The target is a RusA family crossover junction endodeoxyribonuclease from Chloroflexota.

Target sequence: MQEQMAGQDGERKHRTSQRPPHLCLTLPLPPSINEQYATVNGHRVSTAVARRFKKQVLAQIHTLEQQGTLDEALLSQFQHSYLALSLDFYFTTPLRRDLDGGLKITQDVICEGLRLNDNRVVDIHLIKHIDPLQPHLLVELEAIPKSDWHFDKEYVLLP

Starting minibinder: MKELSRAPVSSGEEFPLPDDFSVTPKYLNDPNKVEIIIRNKGEELISKRSSPEGHPKRFVFRFQAGDRKYKVLIENGEAVLYLEN

All structures here are computed, not measured, and each verdict on binding is a prediction drawn from a modelled interface.

Candidate L45Y+S47H changes the binder's fifth strand, where L45 rests against target I127, V156 and L158, and S47 hydrogen-bonds to target H125. Does it bind more tightly than the starting design?

Prediction: Yes, more tightly. Y45 keeps the three hydrophobic contacts, both new rings lie against and hydrogen-bond to target H125, and H47 also bonds to target D123. Fuller coverage of this polar patch may explain the gain, though neither replacement is tested alone. This becomes the working design.

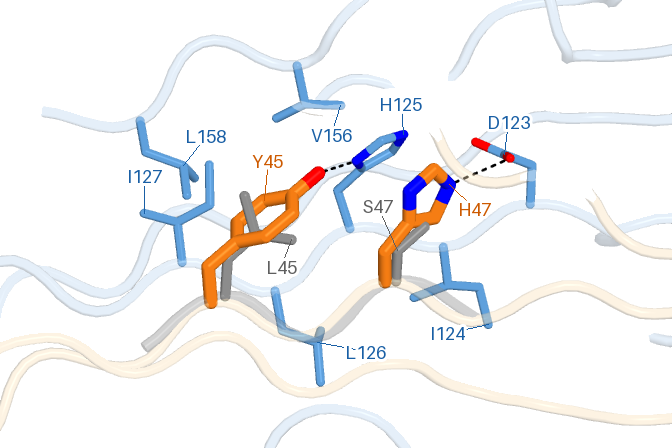
L45Y+S47H near target D123, H125, I127, V156 and L158, with old side chains gray, new ones orange and target residues blue. Only one of the repeated predictions is pictured each time, with dashes for its possible hydrogen bonds; the text goes by what most predictions agree on, which may be fewer bonds.

In P52S+K69F+E84S, binder loop residue P52 starts against target Y82, while strand residues K69 and E84 respectively touch and hydrogen-bond to target Y155. Is this candidate a weaker or stronger partner?

Prediction: Much weaker, it appears. No reliable bound arrangement emerges, so there are no new contacts to read. A looser loop or a disturbed site for Y155 could be responsible.

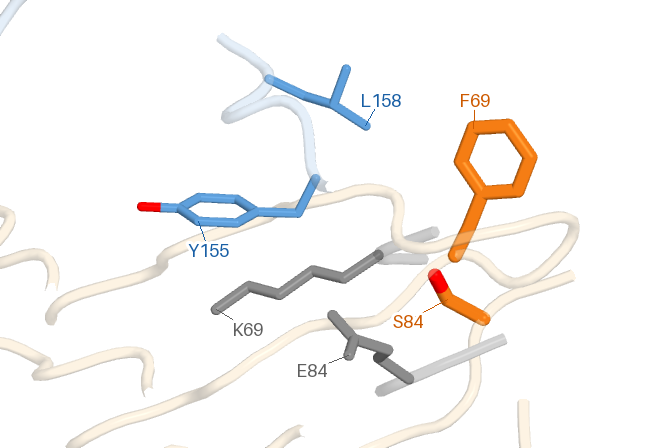
K69F and E84S beside target Y155 and L158.

Binder H47 bonds to target D123 and H125. R62, on the sixth strand, bonds to the backbone of target D152 and V156 and, like K69, touches target Y155. Is H47E+R62T+K69L harmful or helpful?

Prediction: Very harmful, apparently. E47 touches H125 without either hydrogen bond, T62 only grazes target L157, and L69 finds no lasting partner. An acid probably sits poorly near D123, and the shorter side chains abandon Y155, but these effects cannot be separated.

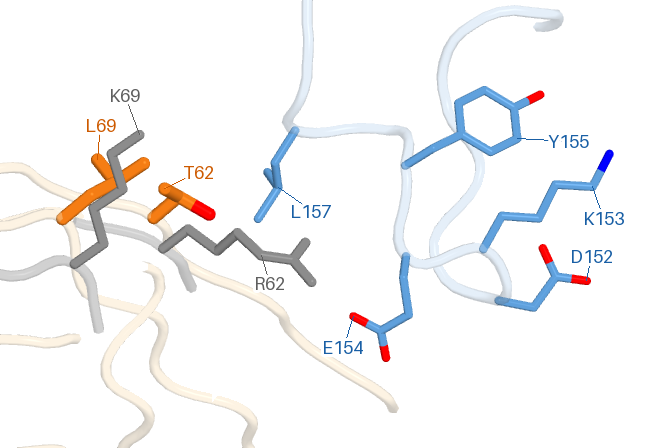
R62T and K69L along target D152 to Y155 and L157.

E44N+S50T+Q64M alters three binder strand residues that make backbone hydrogen bonds: E44 with target K128, S50 with target V122, and Q64 with target V156 and L158. Does it bind more tightly than the working design?

Prediction: Yes, more tightly. N44 and T50 retain their predecessors' contacts, while M64 gains target Y155 but loses the L158 bond. The contacts do not clearly explain the gain, although threonine generally suits a strand. All three replacements enter the working design.

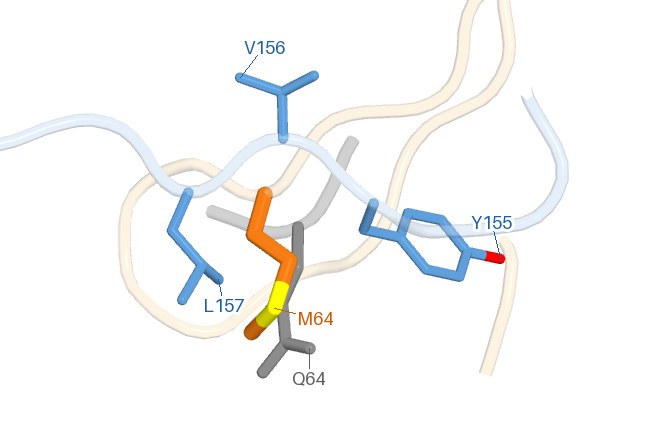
Q64M beside target Y155, V156 and L157.

Binder I46, on the fifth strand, nestles against target L99 and L126 and pairs its backbone with L126. Is I46Y a weaker or stronger partner?

Prediction: Much weaker, it appears. The binder shifts, leaving Y46 by target H125, I127 and V156, while binder Y45 takes over the K128 backbone bond from N44. The ring seems too bulky for the isoleucine's place and pushes the strand out of register.

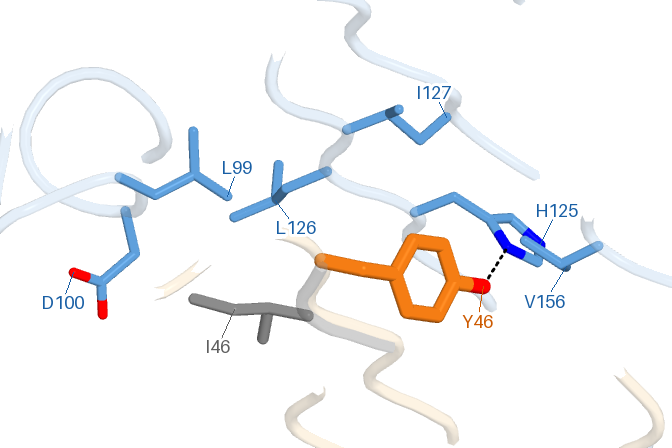
I46Y among target L99, H125, L126, I127 and V156.

Binder F21, on the third strand, only brushes target L158, whereas Y45 bonds to target H125 and covers I127, V156 and L158. Is F21H+Y45F harmful or helpful?

Prediction: Neither, apparently. H21 remains peripheral, and F45 settles against target L158 and P159. The tyrosine's bond to H125 looks dispensable. The working design keeps F21 and Y45.

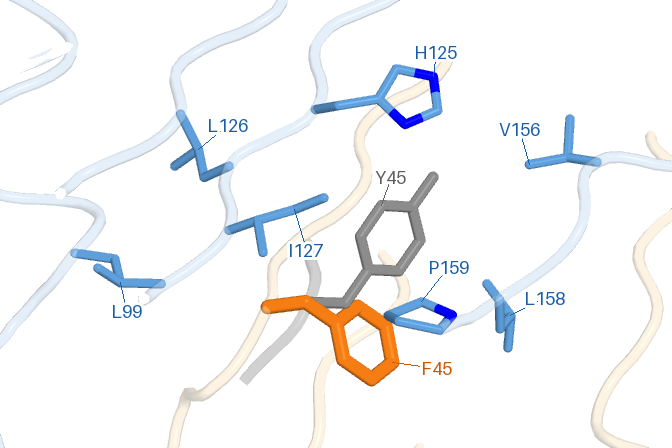
Y45F near target H125, I127, L158 and P159.

H55S replaces a binder loop histidine that leans on target W149. Does this candidate bind more tightly than the working design?

Prediction: No, about as tightly. S55 makes no persistent contact with the target, so the histidine's contact probably contributes little. H55 stays.

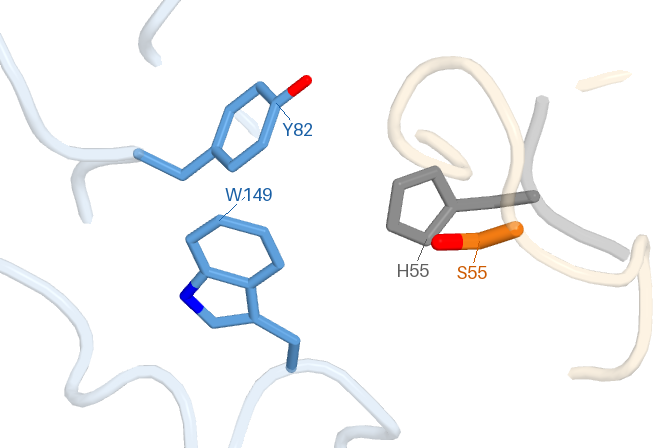
H55S near target Y82 and W149.

Binder N44, on the fifth strand, pairs its backbone with target K128. Is N44P a weaker or stronger partner?

Prediction: Much weaker, it appears. P44 only skims target L99 and K128, the binder moves, and its Y45 trades H125 and I127 for the K128 bond. Proline has no backbone amide hydrogen to donate, which probably disrupts the strand pairing.

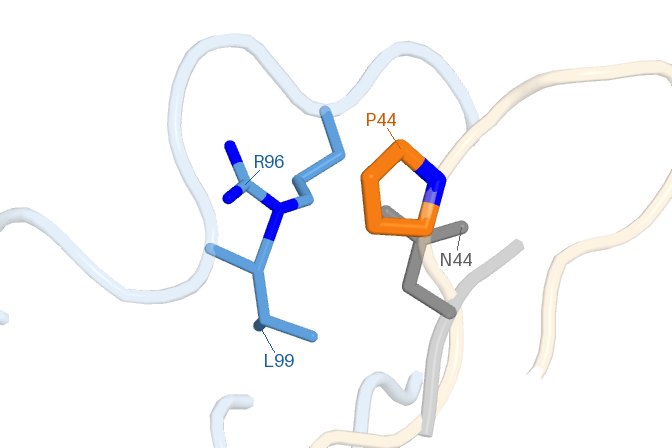
N44P beside target R96 and L99.

On the fifth strand, binder R49 forms a salt bridge with target D123 and bonds to the backbone of target H150. Loop residue H55 touches target W149. Is R49F+H55Y harmful or helpful?

Prediction: Harmful, apparently. F49 lies against D123 and target V156 without either polar link, and Y55 does not hold on to W149. A bulky nonpolar ring may suit the acidic site poorly, but either replacement could be the cause.

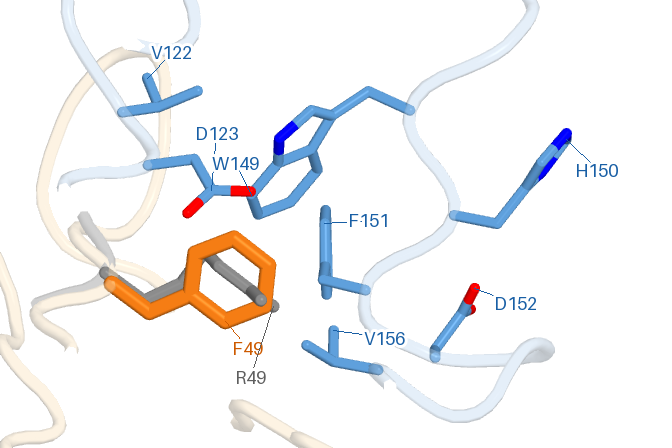
R49F near target D123, H150, F151 and V156.

M64Q restores the starting residue on the binder's sixth strand, where M64 touches target Y155 and L157 and pairs with V156. Does it bind more tightly than the working design?

Prediction: Yes, more tightly. Q64 gives up Y155 but recovers the backbone bond with target L158, plausibly securing the strand pairing. The earlier triple's gain therefore seems to come from E44N, S50T or both. Q64 returns to the working design.

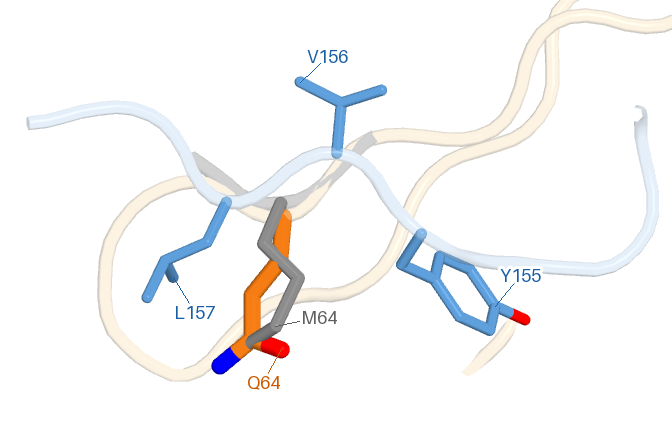
M64Q beside target Y155, V156 and L157.

Binder I46 now touches target D100 as well as L99 and L126, still pairing with the L126 backbone. Is I46F a weaker or stronger partner?

Prediction: Much weaker, it appears. The binder slips again, putting F46 against target H125, I127 and V156. Since phenylalanine behaves like tyrosine here, the likely problem is the ring's size and shape, not the hydroxyl.

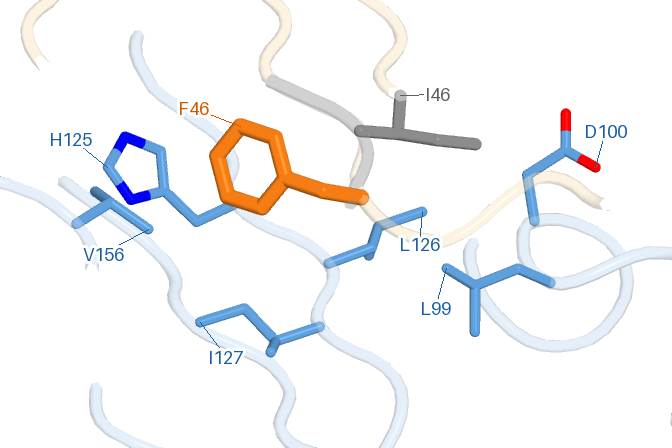
I46F among target L99, D100, L126, I127 and V156.

Binder loop residue E43 bonds to the backbone of target L99, Y45 spans target H125, I127, V156 and L158, and I46 sits against L99, D100 and L126. Is E43I+Y45V+I46F harmful or helpful?

Prediction: Harmful, apparently. I43 makes only glancing contacts, and in the shifted complex V45 pairs with target K128 while F46 occupies the patch Y45 covered. Binder K48 loses its salt bridge to D100. A smaller neighbor may soften the ring's cost, but it does not preserve the register.

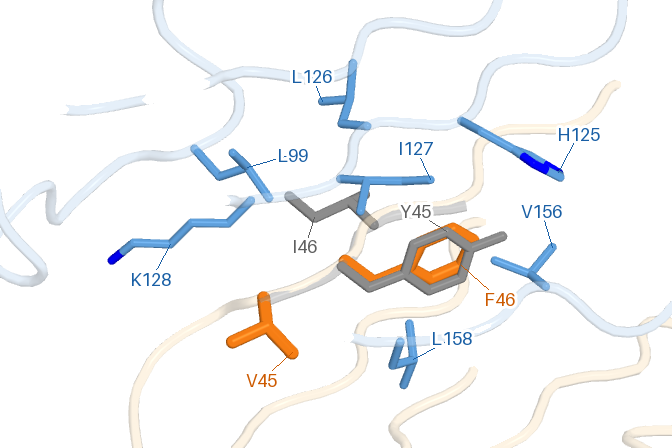
Y45V and I46F near target L126, I127, K128, V156 and L158.

K48I+R62Y+Y70I touches three binder strands. K48 forms a salt bridge with target D100, lies against L103 and pairs with I124. R62 engages target D152, Y155 and V156, and Y70 just reaches Y155. Does this candidate bind more tightly than the working design?

Prediction: No, far less tightly. The model finds no dependable placement for the binder. Removing two positive side chains from an acidic surface is a plausible cause, though Y70I might also disturb the fold.

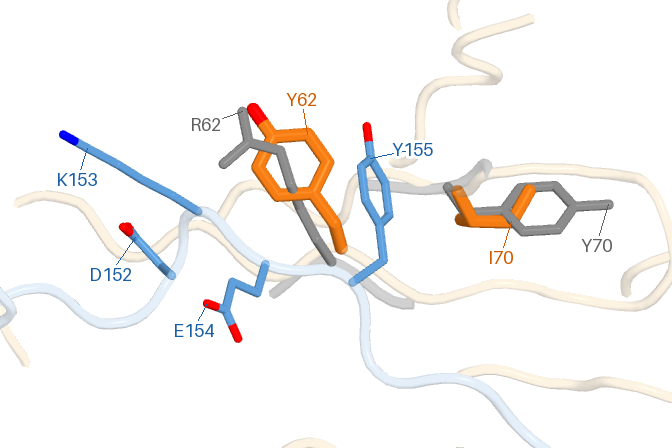
R62Y and Y70I, overlaid on the working design's pose, beside target D152 to Y155.

Binder K48 reaches target D100, L103 and I124, while F63, on the sixth strand, covers target V156 and L158. Is K48T+F63V a weaker or stronger partner?

Prediction: Much weaker, it appears. T48 keeps only the backbone bond with I124, and V63 touches only L158. Lysine offers both a charged tip and a long nonpolar stem, and threonine likely replaces neither, but the reduced packing at 63 may share the blame.

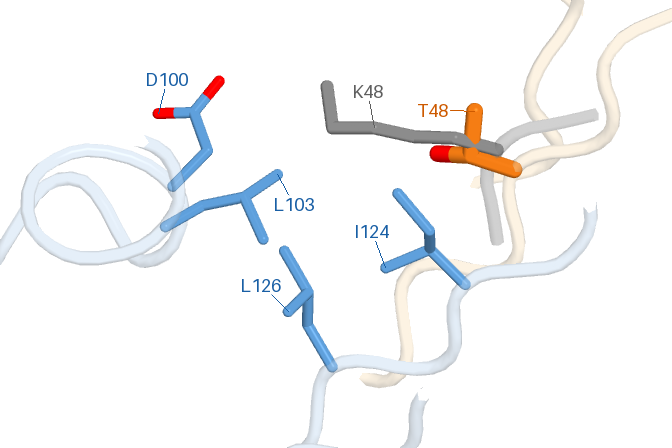
K48T near target D100, L103, I124 and L126.

Binder E43, in the loop before the fifth strand, bonds to the backbone of target L99. Is E43P harmful or helpful?

Prediction: Neither, apparently. P43 lightly touches target R97, L99 and K128, and binder R39 gains a salt bridge with target D100, perhaps offsetting lost contacts. Unlike position 44, this one lies outside the paired strand, which may be why it tolerates proline. E43 stays.

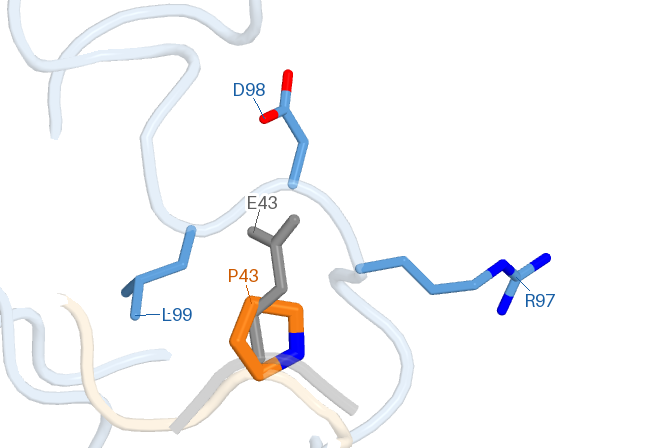
E43P beside target R97, D98 and L99.

Y45L+H55M replaces the binder tyrosine covering target H125, I127, V156 and L158, and the histidine that touches and bonds to target W149. Does it bind more tightly than the working design?

Prediction: No, about as tightly. L45 merely brushes target L99 and L126, and M55 has no stable contact, while binder H47 gains target V156. This hints that S47H matters more than L45Y in the first candidate, without proving it. The working design is unchanged.

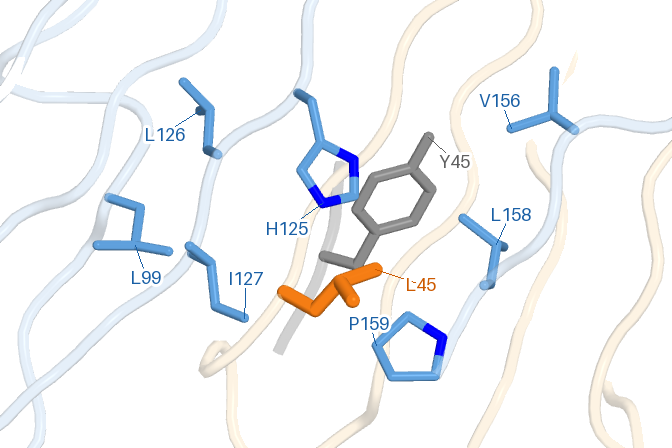
Y45L near target L99, H125, L126, I127 and L158.

Binder R49 lies against target F151 and D123, forming a salt bridge with the latter. Is R49L a weaker or stronger partner?

Prediction: Apparently neither. L49 still touches D123, so the salt bridge seems optional. The cost of R49F+H55Y thus more likely comes from one or both new rings than from the lost charge. R49 stays.

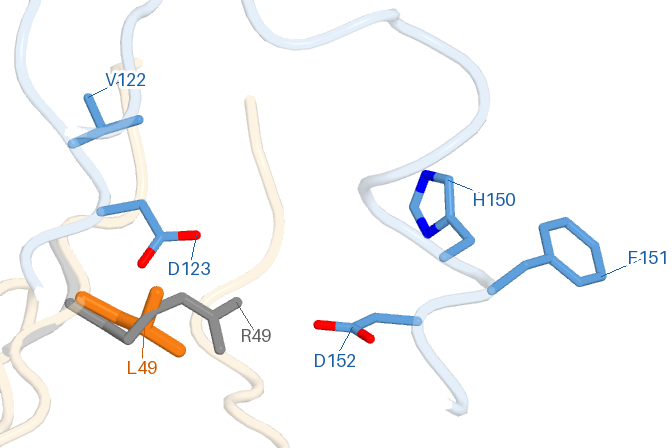
R49L near target D123, H150 and F151.

Binder N44 pairs with target K128, K48 engages target D100, L103 and I124, and Q64 pairs with target V156 and L158. Is N44E+K48W+Q64W harmful or helpful?

Prediction: Very harmful, apparently. The binder shifts: E44 lands near the like-charged target D98, W48 turns to target D123 and H125, and W64 pairs with target Y155 and L157. Both strands slip out of register, perhaps because of the bulky tryptophans, though no single replacement can be blamed.

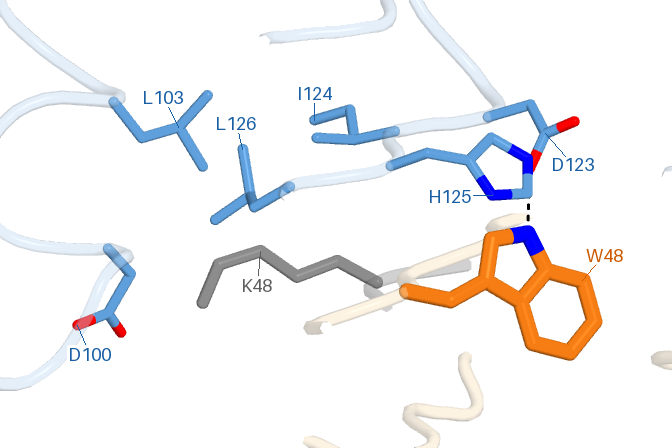
K48W among target D100, L103, D123 and H125.

The best design is the working design left by M64Q, carrying E44N+L45Y+S47H+S50T. Its modelled interface is confident, and it is predicted to bind far better than the start.

Final sequence: MKELSRAPVSSGEEFPLPDDFSVTPKYLNDPNKVEIIIRNKGENYIHKRTSPEGHPKRFVFRFQAGDRKYKVLIENGEAVLYLEN

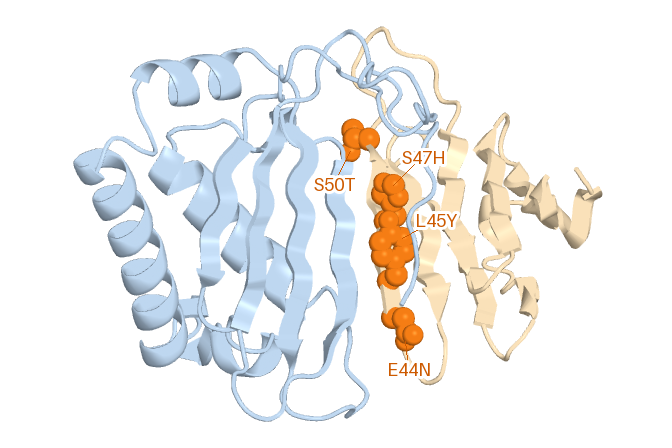
The final complex, with the target pale blue, the binder pale orange and side chains that differ from the start as orange spheres.

The predictions favor a binder that keeps two backbone pairings in register: its positions 44, 46, 48 and 50 with target K128, L126, I124 and V122, and its positions 62 and 64 with target V156 and L158. The clearest side-chain preferences are isoleucine over an aromatic ring at 46, against target L99 and L126, and glutamine over methionine at 64.

On evidence from combined replacements, they also favor N44 with T50, histidine at 47 for target D123 and H125, a long positive lysine at 48 for target D100 and L103, phenylalanine at 63 over target V156 and L158, and R62 and K69 around target Y155. Binder positions 21, 43, 45, 49 and 55 tolerate some change. The predictions argue against proline at 44, rings at 46, combinations that remove K48 or R62, and the paired rings of R49F+H55Y.